Q: The target is large ribosomal subunit protein eL33 from Thermoprotei: MRLEGYIVSFRRGQKRYYPRQVLVELKGVTYKDAHKVIGRKVVWIHPVTGEKFVGRIVKMHGRKGRAIAYFERHLPGQAVGGKVLVS

The starting design is a 92-residue minibinder: SLELMYLFLLNELRDALRRGESDRVVREIFLDAVDLFGEPRFLRRLYRRALRAYRRSRSRRELKREFKRAFRDVAREFFGGNFDESFLDRFQ

The two are predicted to dock like this:
Amino acid sequence: MRLEGYIVSFRRGQKRYYPRQVLVELKGVTYKDAHKVIGRKVVWIHPVTGEKFVGRIVKMHGRKGRAIAYFERHLPGQAVGGKVLVS
Amino acid sequence: SLELMYLFLLNELRDALRRGESDRVVREIFLDAVDLFGEPRFLRRLYRRALRAYRRSRSRRELKREFKRAFRDVAREFFGGNFDESFLDRFQ
């Protein structure tokens, strides 16, 4: 099952920089779907360079299909608002 | 998942070491891990080994080696045997 979503924001700070953690909103997913989504690969493609950034869904956040994704590399600030694909 | 937890902890510890952050950051990273992954008892046990590894390592490569050993040892202890373990007051 392939899912689409977008990066809402970098994880809200506690005075620490969290360049690998983003809040994503996943279309058609609720907290009840956690078992289907946790651990799945998430991809963001840089719109200018085409560079692929890969991460994983690690936790559901709230009730509206938002989740925390943890990326293998630091994401640039322009990732916010960007489309992601979950496979 | 133990894999995702390992990835998170290793990356955050190596980033911190690269930045030269004090070892107090190790506790913050582990509190984040508990929030993200659960497993407070496992993570409390792992924390002490990770702190030692962070304090002793002079390079990211050395940190990876020491943390991997620590993660493996604690994971075997928790998921390969019968254990009950009181945890630090902070995680209660």

Where do they meet?

A: Binder helices 1 and 2 lie against target strands bearing Q21, R56, V58, K59, I68 and Y70, and loops bearing R11, R16, Y18 and R20. The site mixes positive charges with nonpolar patches. Every structure and outcome here is a computed prediction, with nothing measured in a lab.

Q: The first round is E to D at position 12, in helix 1. Binder E12 forms a salt bridge with target R16 and a hydrogen bond with target Y70. What is the predicted consequence?

A: Reduced binding is predicted, with no reliable placement on the target. Aspartate keeps the charge but is a carbon shorter, so reach probably matters. The starting sequence remains the working design.

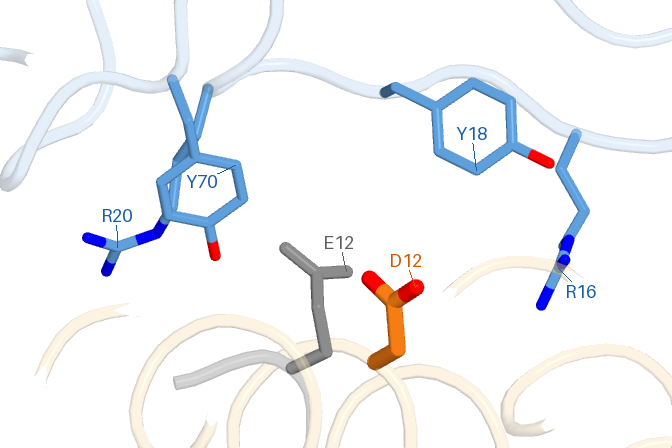
E to D at position 12, with the old side chain gray, the new one orange, and target R16, Y18, R20 and Y70 blue. The close-ups each come from a single predicted structure, whose polar contacts are dashed; the description keeps to bonds found in a majority of the models.

Q: Next is E to L at position 28, in helix 2, where the glutamate only grazes target R16. Should we expect a gain in binding?

A: No, it is predicted to be neutral, so it is not kept. Leucine also just grazes R16, suggesting a peripheral position. Binder D32 trades target R16 and Y18 for Q21, and binder R19 comes near the like-charged R16.

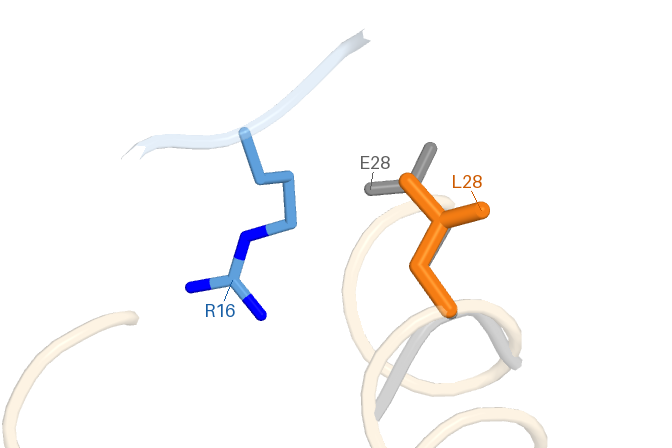
E to L at position 28, beside target R16.

Q: One round combines N to D at position 11 with R to A at position 19, both in helix 1. Binder N11 rests against target R20 and Y70, while R19 has no lasting contact. Harmful or helpful?

A: Harmful in the prediction, and both are dropped. No dependable pose emerges, and this round cannot separate their effects.

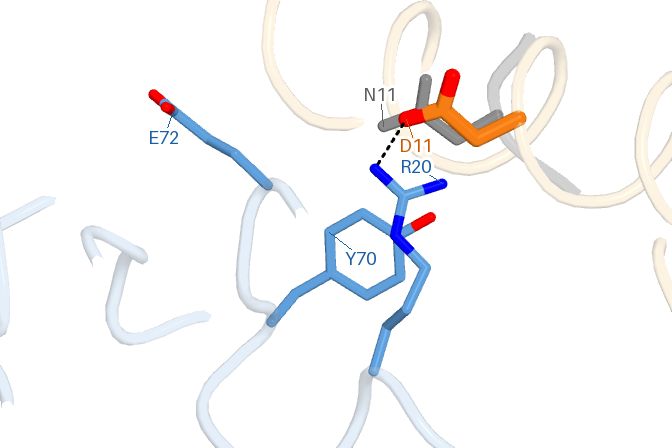
N to D at position 11, near target R20, Y70 and E72.

Q: Take L to I at position 7, in helix 1, with L to K at position 36, in helix 2. Binder L7 brushes target Y70, and L36 packs against target I68. Would they be expected to raise or lower binding?

A: They are predicted to lower it, leaving the pose uncertain and the working design unchanged. Lysine would bring positive charge to a nonpolar contact near target R11 and K59, though the mutation at 7 could also contribute.

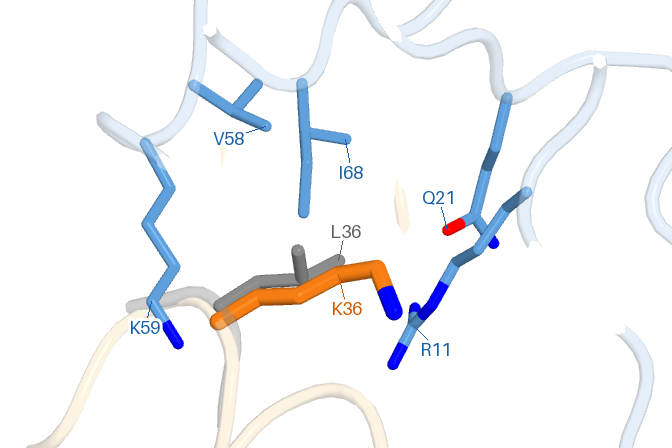
L to K at position 36, overlaid on the earlier pose, with target R11, V58, K59 and I68.

Q: Binder F8, in helix 1, lies against target Y70. Does F to W at position 8 compromise predicted binding?

A: Yes, the prediction says so, and F8 stays. There is no trustworthy pose to inspect, but the larger ring may not fit beside Y70.

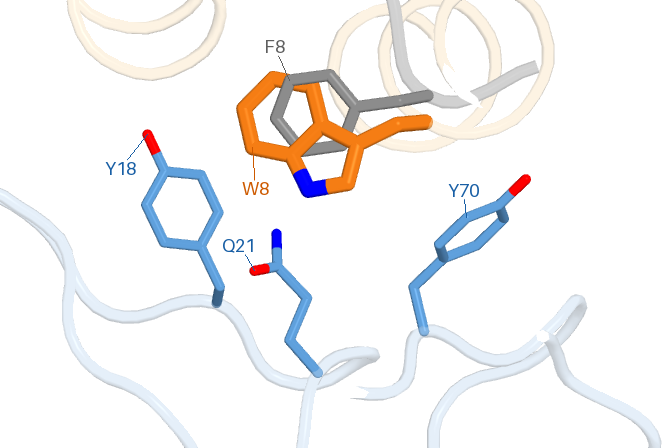
F to W at position 8, with target Y18, Q21 and Y70.

Q: What is expected from R to K at position 19, where the binder's arginine has no stable partner?

A: Unaltered binding is expected, so R19 remains. Lysine skims target H74, and binder D32 loses its hydrogen bond to target Y18. Keeping the charge at a marginal position plausibly changes little.

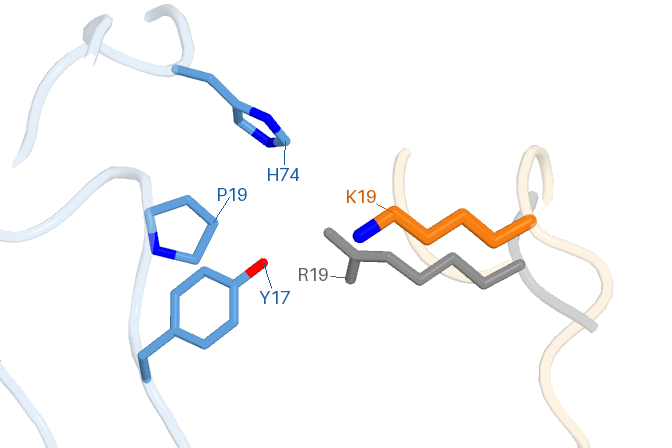
R to K at position 19, near target Y17, P19 and H74.

Q: Does L to R at position 36, replacing the leucine against target I68, count as a predicted gain?

A: No, it loses binding in the model and is discarded. It finds no convincing pose. As with lysine, a long, positive side chain seems ill suited to a nonpolar spot flanked by positive charges.

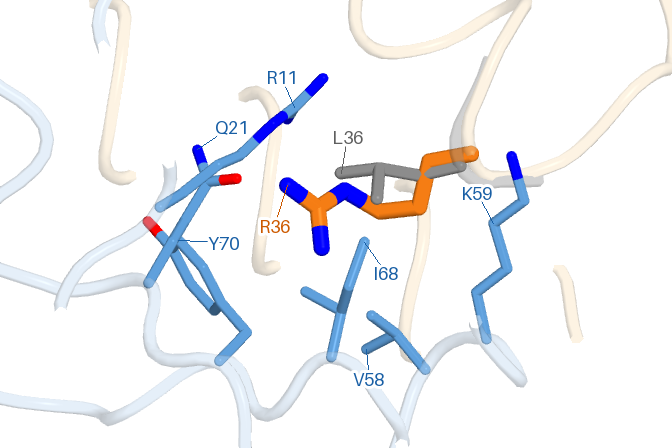
L to R at position 36, overlaid on the earlier pose, with target R11, K59 and I68.

Q: Now N to D at position 11 comes alone, replacing the asparagine against target R20 and Y70. Is it harmful or helpful?

A: Neither; it is predicted to be roughly neutral and is not adopted. D11 stays against Y70 and forms a salt bridge with R20. That may be offset elsewhere: binder D15 lets go of target H74, and D32 again exchanges R16 and Y18 for Q21. The earlier paired loss therefore probably involves the alanine at 19, alone or in combination.

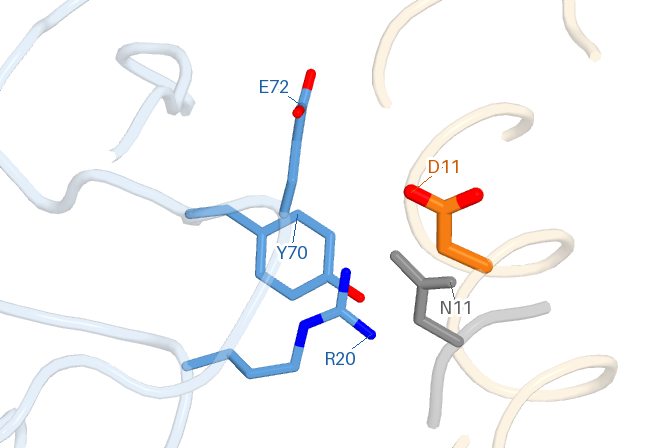
N to D at position 11, with target R20, Y70 and E72.

Q: Would L to M at position 36, again at the contact with target I68, be expected to raise or lower binding?

A: It is predicted to lower it, with no well-defined pose, so L36 stays. Methionine is uncharged, so charge cannot explain every loss here. All the replacements are longer and more flexible than leucine, whose compact, branched shape may be what fits.

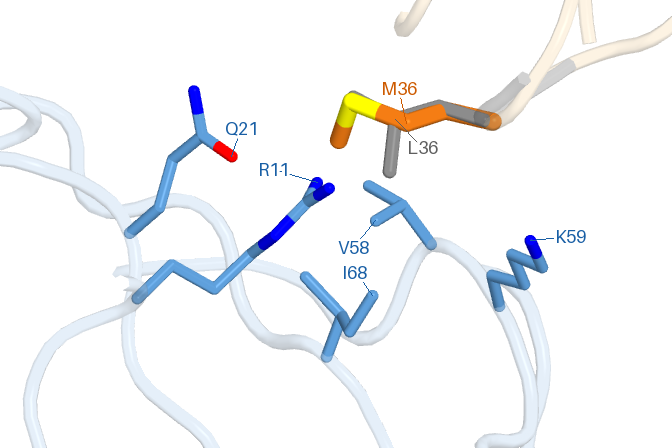
L to M at position 36, with target Q21, V58 and I68.

Q: Binder D32, in helix 2, has a salt bridge to target R16 and a hydrogen bond to target Y18. Does D to Q at position 32 compromise modelled binding?

A: No, it is a large predicted improvement and becomes the working design. Q32 packs against Y18 and hydrogen-bonds to target Q21. The longer, neutral amide seems to suit both partners, even though R16 loses its salt bridges to binder positions 12 and 32 and has the positive binder R19 nearby.

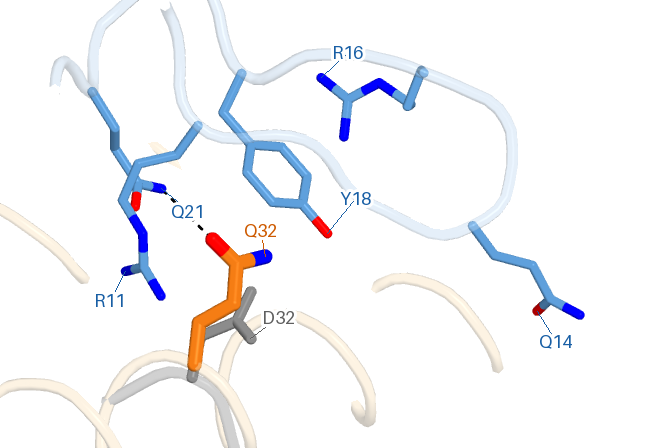
D to Q at position 32, among target R16, Y18 and Q21.

Q: E to S at position 28 comes with V to A at position 34. Both sit in helix 2, without steady target contacts. What does the prediction show?

A: Enhanced binding is predicted, and both join the working design. Neither new residue engages the target. Binder L4 gains packing against target G39 and V58, D15 takes over packing against target R20 from N11, and D15 loses its hydrogen bond to H74. The helices may settle differently, but neither mutation can be credited alone.

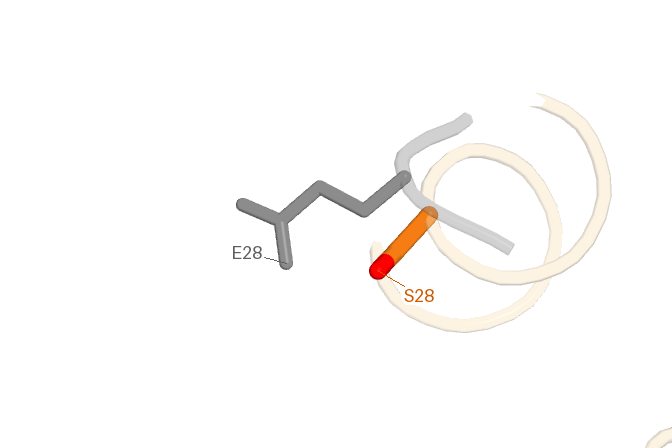
E to S at position 28, with no target residue close enough to draw.

Q: Consider E to S at position 12 with R to F at position 19. Binder E12 now has a salt bridge to target R20, and both hydrogen-bonds to and packs against Y70. R19 has no regular partner. Is this a predicted gain in binding?

A: No, predicted binding falls sharply, and the pair is dropped. The pose becomes unreliable. Serine lacks glutamate's charge and reach, a plausible cause, although the phenylalanine may share the blame.

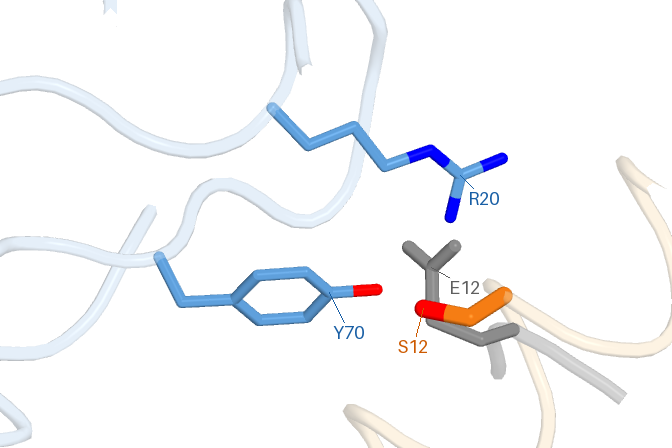
E to S at position 12, with target R20 and Y70.

Q: Next come D to E at position 15, in helix 1, and F to E at position 37, in helix 2. Binder D15 packs against target R20 and forms a salt bridge with it, while F37 covers target V58. Harmful or helpful?

A: Very harmful, as modelled, so the pair is not kept. E15 and E37 hardly reach those partners, though binder L36 picks up target Q21. A charge replacing a ring against valine looks costly, but the two effects are entangled here.

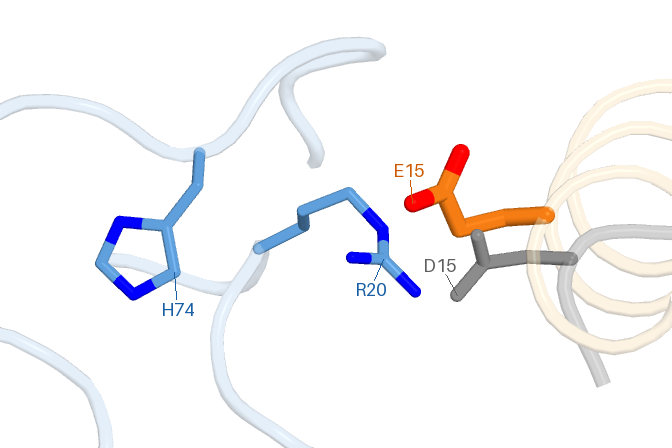
D to E at position 15, near target R20 and H74.

Q: Would D to E at position 15 alone, replacing that same partner of target R20, be expected to raise or lower binding?

A: It is predicted to raise it, and it enters the working design. E15 only brushes R20, while binder N11 gains packing against target E72. These contacts do not clearly explain the gain, though glutamate generally favors helices more than aspartate does. The result points to the mutation at 37 as the previous round's liability.

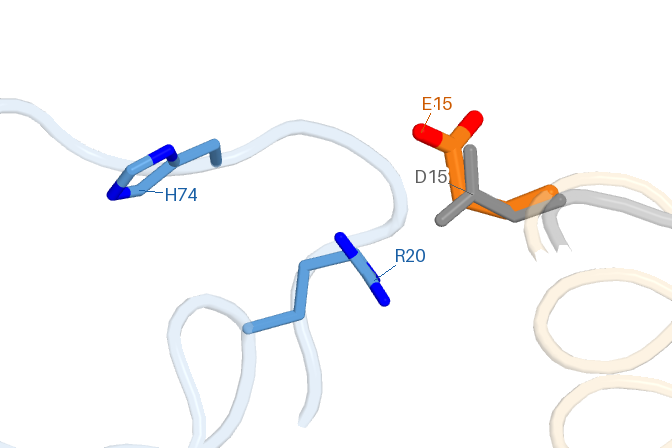
D to E at position 15, with target R20 and H74.

Q: Binder L7 now packs against target Y70. Does L to P at position 7 compromise predicted binding?

A: No, it roughly matches the working design in the prediction, and L7 is retained. Proline just grazes target E72, and binder L4 loses its packing against target R56 and V58. Proline usually disrupts helices, and the contacts do not explain why it is tolerated.

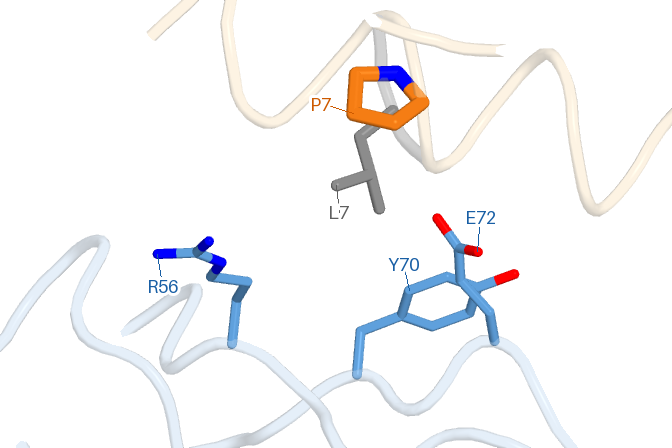
L to P at position 7, with target R56, Y70 and E72.

Q: Binder N11 now packs against target Y70 and E72, hydrogen-bonding to Y70 and the backbone of E72. What follows from N to I at position 11?

A: Unaltered binding is predicted, so N11 stays. Isoleucine keeps the packing without the hydrogen bonds. Since aspartate is also tolerated, filling this space may matter more than polarity.

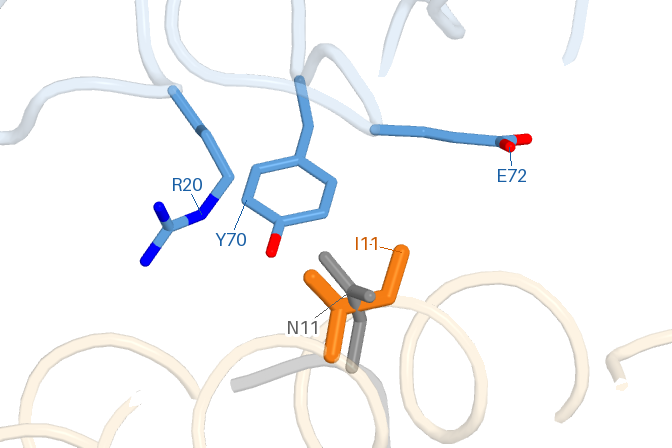
N to I at position 11, with target R20, Y70 and E72.

Q: E to K at position 12 replaces the glutamate that engages target R20 and Y70. Should it be considered a gain?

A: No, it is a large predicted loss, with no credible pose, and E12 remains. Lysine would face R20 with like charge. Together with the shorter replacements, this suggests that the position needs both negative charge and length.

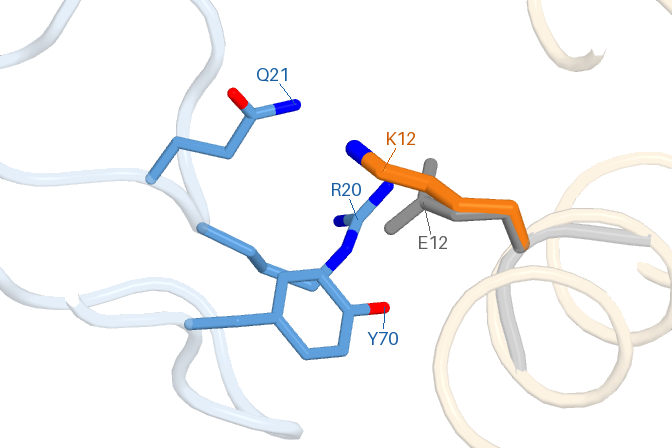
E to K at position 12, overlaid on the earlier pose, with target R20, Q21 and Y70.

Q: Binder Q32 lies against target Y18 and hydrogen-bonds to target Q21. Is Q to V at position 32 harmful or helpful?

A: Strongly harmful in the prediction, so Q32 stays. Valine packs against target R16 and Y18 but cannot make the bond to Q21, and binder N11 loses its packing against target E72. Aspartate sometimes bonds to Q21 without any benefit, so glutamine's advantage probably lies in combining that bond with packing against Y18.

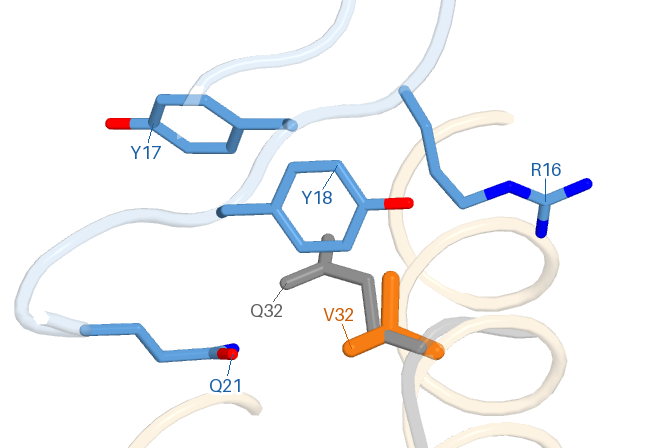
Q to V at position 32, with target R16, Y18 and Q21.

Q: Which design comes out best overall?

A: The one carrying D to E at position 15, E to S at position 28, D to Q at position 32 and V to A at position 34. Its predicted binding is far better than the start's, with a confidently modelled interface: SLELMYLFLLNELREALRRGESDRVVRSIFLQAADLFGEPRFLRRLYRRALRAYRRSRSRRELKREFKRAFRDVAREFFGGNFDESFLDRFQ

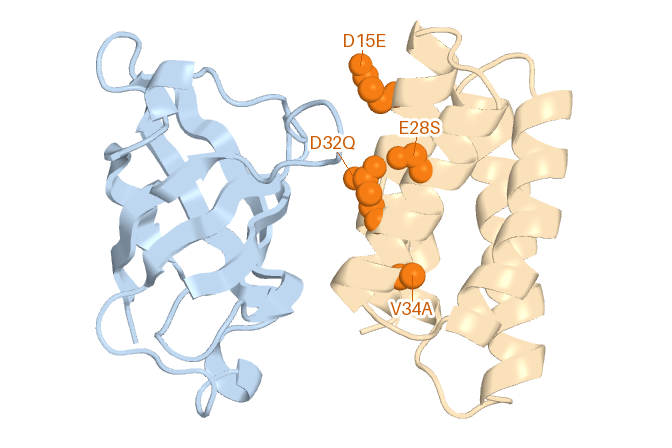
The final complex, with the target pale blue, the binder pale orange and the changed side chains as orange spheres.

Q: What does this target want from a binder?

A: On helix 1, the predictions favor glutamate at 12, reaching target R20 and Y70, and phenylalanine at 8 against Y70. Binder positions 7 and 11 also contact Y70 but are more forgiving, and glutamate is preferred to aspartate at 15. Binder L4 covers target G39, R56 and V58, though it is never varied.

On helix 2, they favor glutamine at 32 for target Y18 and Q21, leucine at 36 for I68, and phenylalanine at 37 for V58. Binder D35, also never varied, forms salt bridges with target R11 and K59. Serine at 28 and alanine at 34 are favored as a pair.

The predictions argue against a shorter or positive residue at 12, tryptophan at 8, valine at 32, long flexible side chains at 36, and negative charge at 37. Although the site is rich in positive charge, extra salt bridges do not reliably improve predicted binding, and side-chain length and shape appear to count as much as charge.